A minibinder for a Cucujiformia globin domain protein

The binder covers the N-terminal end of a globin domain-containing protein from Cucujiformia. This surface consists of a helix rich in aromatic and aliphatic side chains, a short acidic loop, and the more polar start of the next helix. Every structure and binding outcome described here is computed, not measured.

Target sequence: MGIITSTFSYYMSRTDDPDPITTLTSRDKYVVQTSWAPVKKDLTGNGVALLLLFFDKFPEEKLHFPFKDVPKEELKGSKKFQAHCNSVMTNVDALIANLNDGELLVNLLEKLGKSHKRHQLKPPSFAHLKTTILELFSSFMNSEAIQTWDKLLGVAFSVIDQHL

Starting binder, 88 residues: SYKLSKEEIEFQLFGGGPFEKQFKKIEESPEWSEEEKAKQRKQLEELQEKMDEFAEKMKKKAGGITWKEFNKEFKKFLMEEEAEFEAQ

Computed backbone of the complex, before any changes:
Amino acid sequence: MGIITSTFSYYMSRTDDPDPITTLTSRDKYVVQTSWAPVKKDLTGNGVALLLLFFDKFPEEKLHFPFKDVPKEELKGSKKFQAHCNSVMTNVDALIANLNDGELLVNLLEKLGKSHKRHQLKPPSFAHLKTTILELFSSFMNSEAIQTWDKLLGVAFSVIDQHL
Amino acid sequence: SYKLSKEEIEFQLFGGGPFEKQFKKIEESPEWSEEEKAKQRKQLEELQEKMDEFAEKMKKKAGGITWKEFNKEFKKFLMEEEAEFEAQ
Repeated sequence: MGIITSTFSYYMSRTDDPDPITTLTSRDKYVVQTSWAPVKKDLTGNGVALLLLFFDKFPEEKLHFPFKDVPKEELKGSKKFQAHCNSVMTNVDALIANLNDGELLVNLLEKLGKSHKRHQLKPPSFAHLKTTILELFSSFMNSEAIQTWDKLLGVAFSVIDQHL
Repeated sequence: SYKLSKEEIEFQLFGGGPFEKQFKKIEESPEWSEEEKAKQRKQLEELQEKMDEFAEKMKKKAGGITWKEFNKEFKKFLMEEEAEFEAQ
């Protein structure tokens, strides 16, 4: 298959409205991708903020991590913790980068759900993580962006849950 | 209903660097000779030029079209251009 055929295929999938897999409209995808751009400038820092908020809101979730006995002030400076937080945000970035390729997006989500790493979140933990993400983002994103992220994360975590 | 800005139109057509990704696929192909890569590159450059023309046309309509109207025009453009490339 030549490069032209695959390019047309890619663009044709971007004209679907709403997306048959995610139910996101073209507007929704624009809102998510542009609101994510500032977060992407510091994936590690925003990831640290996210996971620290996660542990504050849901202390029981810390017990699932190898960092369960590390005090908060030591976590923030820990390169191991920073690497984990970056990994969480990099997974989100990959999803956002591929919103216009629903088949690839579902495969990325299925792979994430089938991961054997025990530090990955379990189904109830994904609901807690969604709540935490929306709370963090509400401090700098408008209500339309929050509603759109709510929609996206709902779909994403539903797919992840189906493949645990 | 919400009307698109020039920036939103540009992002819809070129956000994430779709042509950059496709050019990279050509250059990194383990299957294609340099002659085949040149052929694929030329075809992609022709499509990119058409996409740039479409983008400028649509940007002139910024402030006056919705996402639905834009996608209708875009789908029509894609179908017409695909037919032209297949006819070659």

Binder helices 2, 3 and 4 gather around the target's Ile3, Ile4, Phe8 and Tyr11, while helix 1 reaches the target's Arg14, Arg27 and Tyr30. Each round makes one or two swaps in the parent, meaning the best design so far, and is judged against it.

Round 1, F11Y+E82Y, leaves predicted binding about the same. Binder residue 11 still rests on target Tyr30 but leaves Gln33, and the tyrosine at 82 adds target Thr5 to its contact with Phe8. Neither swap is kept.

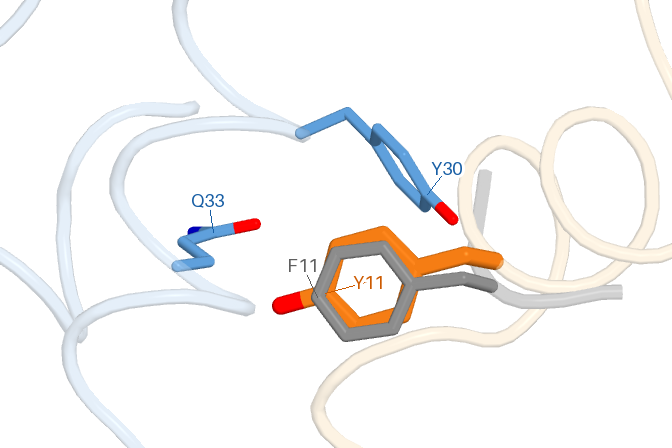
F11Y beside target Tyr30 and Gln33, with the old side chain gray, the new one orange and target residues blue. Throughout, dashed lines are the polar contacts of just the one model drawn; the description keeps to bonds found in a majority of the models.

Round 2, Q12L+M51W, is a large predicted loss. In the parent, Gln12 hydrogen bonds with target Arg14 and Met51 lies against target Tyr11. The variant cannot be placed reliably. Losing the amide or crowding the tyrosine could be responsible, but the two effects are not separated.

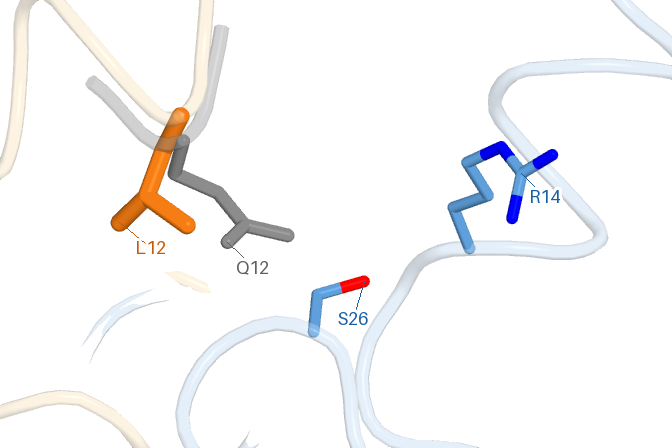
Q12L with target Arg14 and Ser26.

Round 3, I26W+L47A, is predicted to destabilize the complex greatly, and no dependable pose emerges. The parent's Ile26 touches target Ile3, and its Leu47 spans target Ile4, Thr7 and Phe8. Alanine probably leaves a hollow in that patch, while tryptophan may be too large for its site.

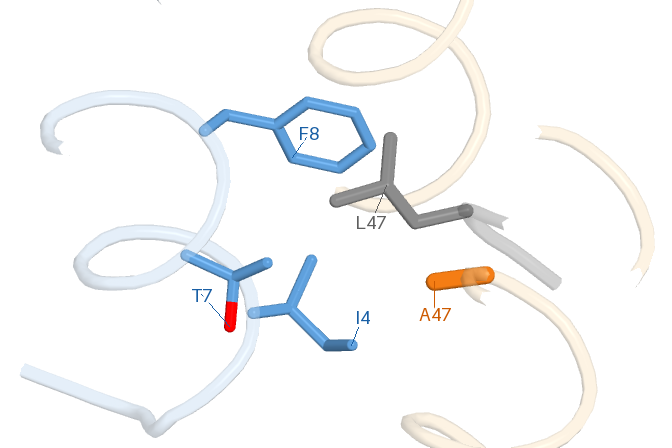
L47A with target Ile4, Thr7 and Phe8.

Round 4, E82K, makes little predicted difference, and the parent stays. Lysine lies against target Phe8 as glutamate does, suggesting that this contact uses the hydrocarbon stem that both share.

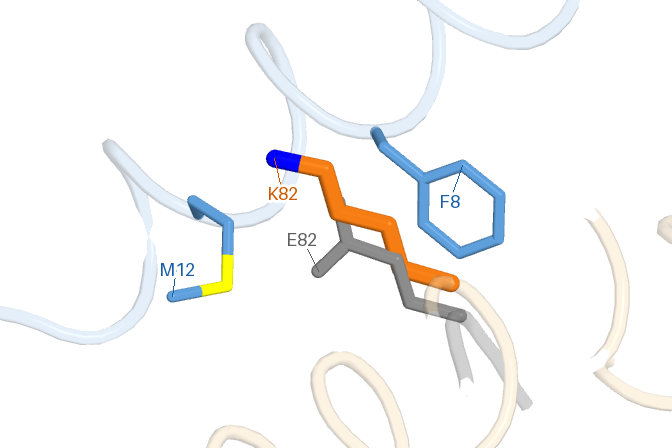
E82K with target Phe8 and Met12.

Round 5, W67Q+N71H, comes out level in the model and is not kept. Binder residue 67 trades target Ser26 and Arg27 for Asp17. Histidine at 71 hydrogen bonds to the backbone of target Thr15, which asparagine only grazes. The new contacts may offset those lost.

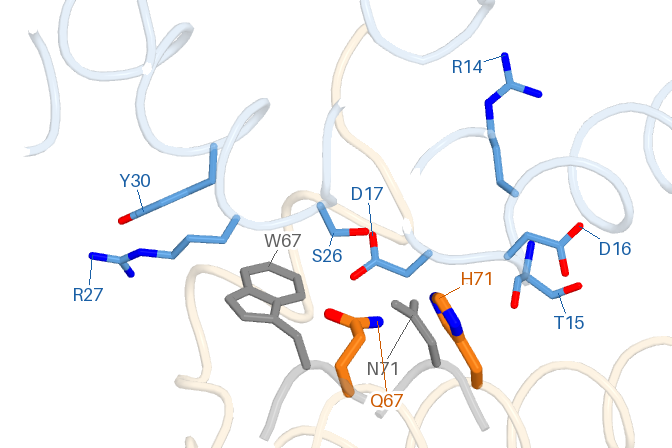
W67Q+N71H with target Thr15, Asp17, Ser26, Arg27 and their neighbours.

Round 6, E8A+L47W, is far less likely to bind, by the model. The parent's Glu8 forms a salt bridge with target Arg27, which alanine cannot make, and tryptophan may overfill the leucine's place beside target Phe8. With no trustworthy pose, either explanation remains a guess.

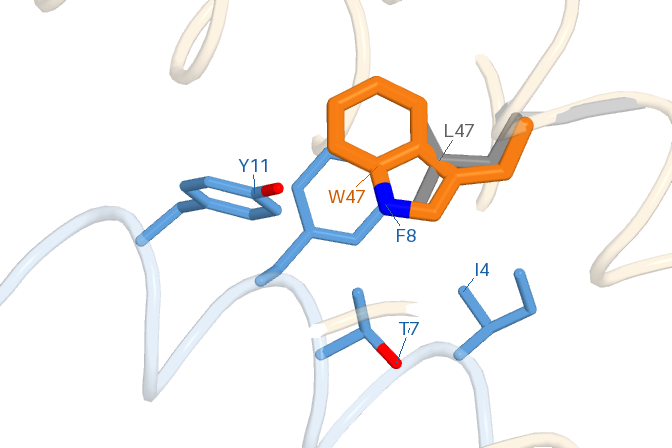
L47W laid onto the parent's pose, with target Ile4, Thr7, Phe8 and Tyr11.

Round 7, F11H+P18I, is predicted to be roughly neutral. Histidine keeps the contact with target Tyr30 and hydrogen bonds to Gln33. Isoleucine touches only target Tyr10, whereas proline also meets Tyr11. A gain and a loss may cancel, and the parent is unchanged.

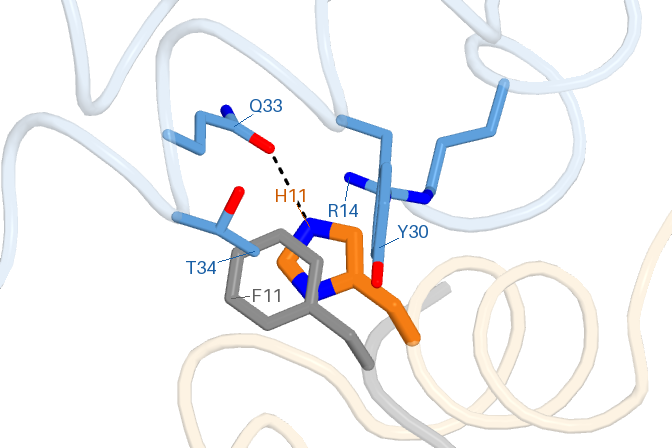
F11H with target Arg14, Tyr30, Gln33 and Thr34.

Round 8, Q40E, gives no clear predicted change and is set aside. Both side chains hydrogen bond to the backbone of target Ile3, plausibly because either can offer an accepting oxygen.

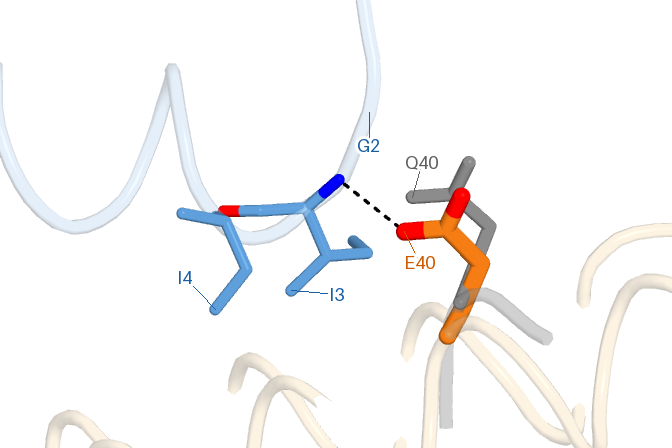
Q40E with target Gly2, Ile3 and Ile4.

Round 9, Q22F+N71H, is a predicted loss. Phenylalanine contacts target Ile3, Ser6, Thr7 and Tyr10, but gives up the glutamine's hydrogen bonds to Ser6 and Thr7. Covering those hydroxyls without a partner is a plausible cost, though binder His71, here against target Thr15 and Asp16, may contribute.

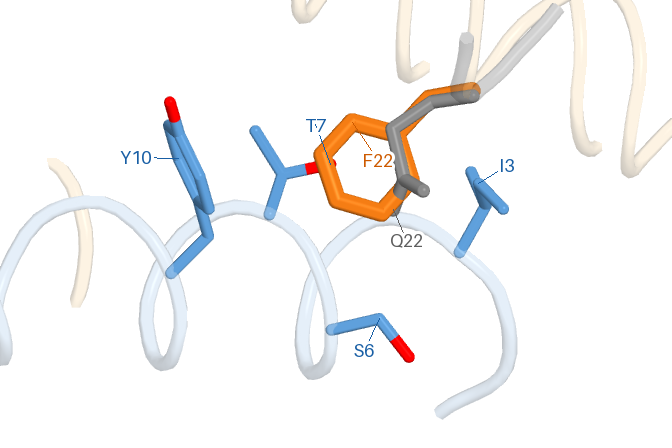
Q22F with target Ile3, Ser6, Thr7 and Tyr10.

Round 10, Y2K, is predicted to stabilize the complex and becomes the parent. The tyrosine leans on and hydrogen bonds to target Arg27, whereas lysine makes no lasting contact. Elsewhere, the backbones of binder Phe11 and Gly15 gain hydrogen bonds to target Arg14, and binder Asn71 gains one to target Asp17. The benefit seems indirect, as if removing the ring lets the binder settle differently.

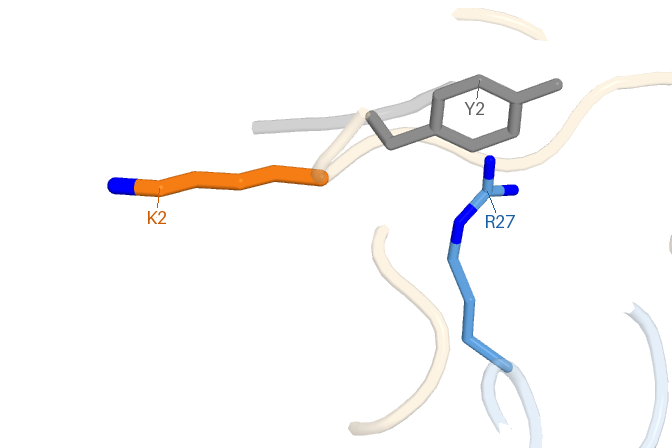
Y2K with target Arg27.

Round 11, K2H+F11H, brings a predicted gain, and both swaps carry forward. Binder His2 only brushes target Arg27. Binder His11 stays against target Tyr30 and Gln33 and adds a hydrogen bond to Gln33, although its backbone bond to Arg14 drops away. A polar ring appears to suit this partly polar patch, but neither swap is tested alone.

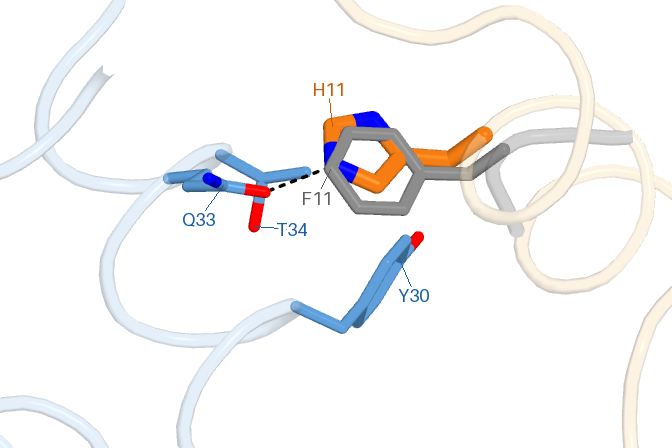
F11H with target Tyr30, Gln33 and Thr34.

Round 12, E82K+E86L, is more likely to bind, by the model, and becomes the parent. Binder residue 82 remains on target Phe8, and residue 86 has no persistent target contact before or after. The backbone bond from binder residue 11 to target Arg14 returns. E82K alone is neutral in round 4, so the gain may depend on E86L or on the newer parent. The contacts at the swapped sites do not explain it.

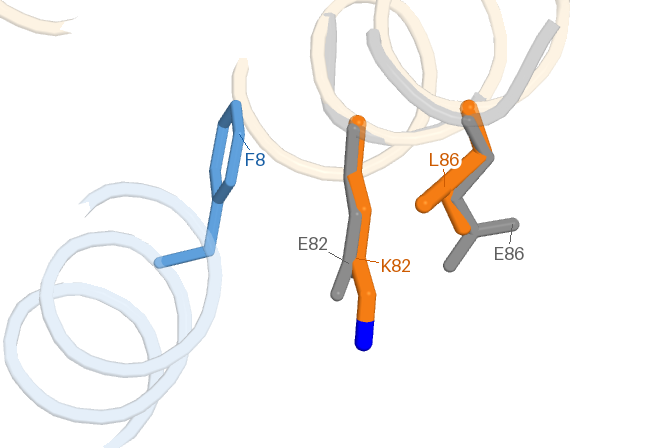
E82K+E86L with target Phe8.

Round 13, W67R+K82M, is predicted to destabilize the complex severely. Arginine abandons the tryptophan's contacts with target Ser26 and Arg27, perhaps through charge repulsion, and binder Glu8 loses its salt bridge. Methionine reaches target Met12 and Tyr30 as well as Phe8, which suggests a shifted pose.

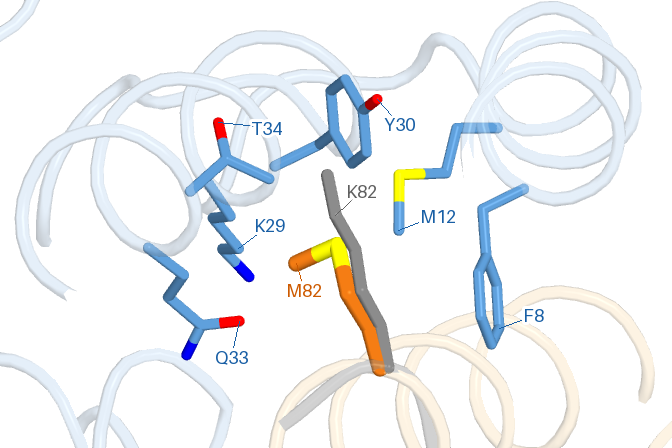
K82M with target Phe8, Met12, Tyr30 and nearby residues, the parent laid onto the new pose.

Round 14, P18E, produces a large predicted loss. Glutamate still touches target Tyr10 and Tyr11, but binder His11 and Gly15 lose their backbone bonds to target Arg14, and binder Gln22 loses its bond to target Thr7. Since isoleucine is tolerated in round 7, a charge against these rings is a likelier problem than the absence of proline itself.

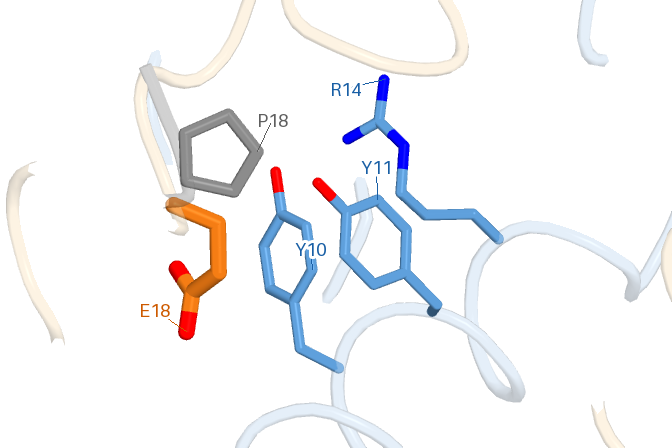
P18E with target Tyr10, Tyr11 and Arg14.

Round 15, E8Y+L78M, is much less likely to bind, by the model. Tyrosine keeps the contact with target Tyr30 but forfeits the salt bridge to Arg27, while methionine meets the same target residues as leucine: Phe8, Tyr11 and Met12. Binder Asn71 also loses its bonds to target Asp17 and Ser26. The missing salt bridge is the natural suspect, though it is not isolated.

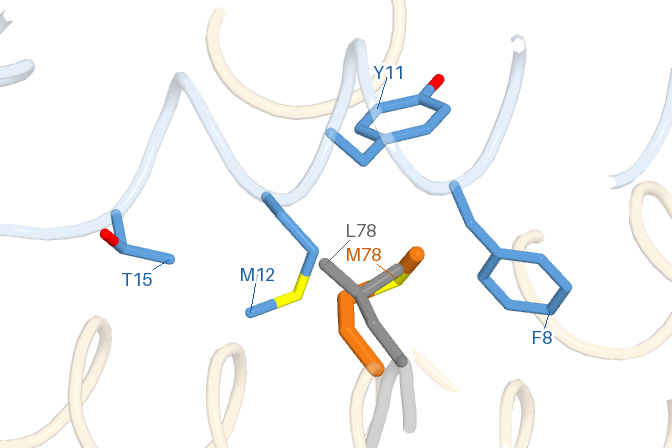
L78M with target Phe8, Tyr11, Met12 and Thr15.

Round 16, N71Y+K82F, is a steep predicted loss. Tyrosine lies against target Thr15 and the target's own Pro18, without the asparagine's hydrogen bonds to target Asp17 and Ser26. Phenylalanine stays on target Phe8, and binder Glu8 parts from target Arg27 and Tyr30. Either new ring might displace the binder.

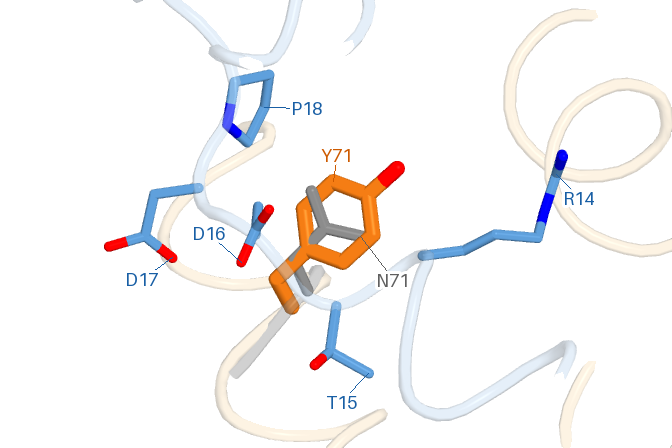
N71Y with target residues Arg14 through Pro18, the parent laid onto the new pose.

Round 17, K82Y, is predicted to destabilize the complex markedly. Tyrosine contacts target Phe8 as lysine does, yet binder His11 and Gly15 lose their bonds to target Arg14, and His11 its bond to target Gln33. Tyrosine is tolerated here in round 1, so its cost seems to depend on what it replaces and on the surrounding sequence. The local contact offers no explanation.

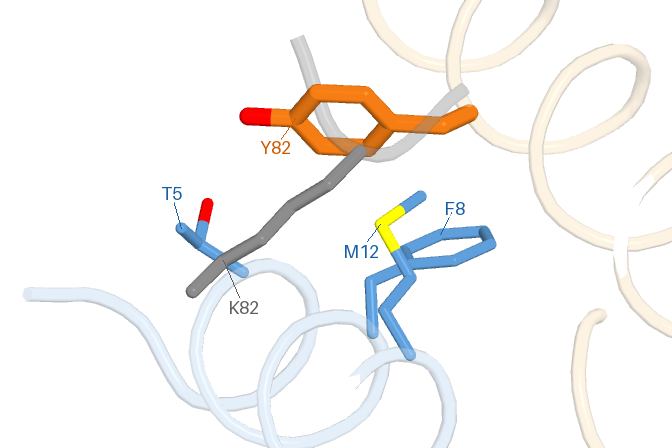
K82Y with target Thr5, Phe8 and Met12.

Round 18, Q43I+F74Y, gives a large predicted loss, with no reliable placement of the binder. The parent's Gln43 hardly reaches target Ile4, while its Phe74 sits against target Tyr11 and Thr15. An added hydroxyl may fit poorly there, or the branched isoleucine may disturb binder helix 3.

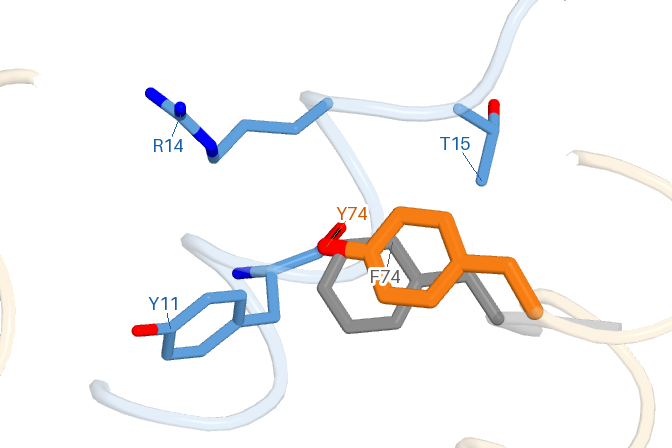
F74Y with target Tyr11, Arg14 and Thr15.

The best design is the one from round 12. It carries Y2H+F11H+E82K+E86L relative to the start, and is a large predicted gain over it, with a confidently modelled interface.

Final binder: SHKLSKEEIEHQLFGGGPFEKQFKKIEESPEWSEEEKAKQRKQLEELQEKMDEFAEKMKKKAGGITWKEFNKEFKKFLMEEKAEFLAQ

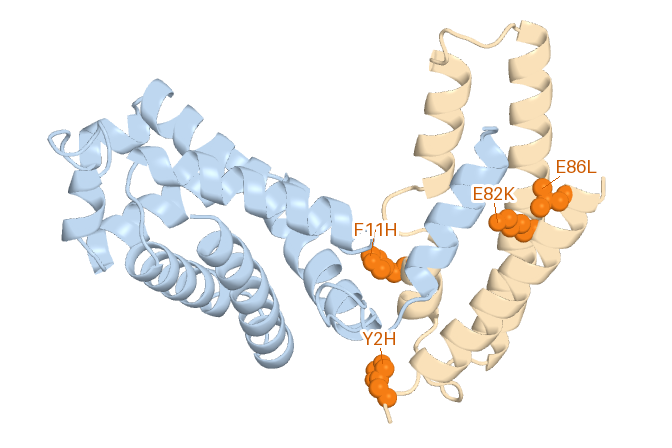
The final complex, with the target pale blue, the binder pale orange and side chains that differ from the start as orange spheres.

The predictions favor a largely nonpolar cradle for the target's first helix. Binder Ile26 covers target Ile3; binder Leu47, Leu78 and Phe85 surround target Phe8; and binder Pro18, Phe19, Met51 and Phe74 meet target Tyr11. A negative charge at 18 is disfavored. Large size changes at 26, 47 and 51 also look risky, though that evidence comes from paired swaps.

Around this core, the model prefers matched polar partners on the binder: glutamate at 8 for target Arg27, histidine at 11 for Tyr30 and Gln33, glutamine at 22 for Ser6 and Thr7, an acceptor at 40 for the Ile3 backbone, and asparagine at 71 for Asp17 and Ser26. Variants with large aromatic rings at 8, 22 or 71 all fare worse, again in pairs. The predictions also favor replacing tyrosine at binder position 2 and, in the final sequence, keeping lysine over tyrosine at 82. The binder's backbone bonds to target Arg14 are worth checking after any swap, because they come and go with changes made well away from them.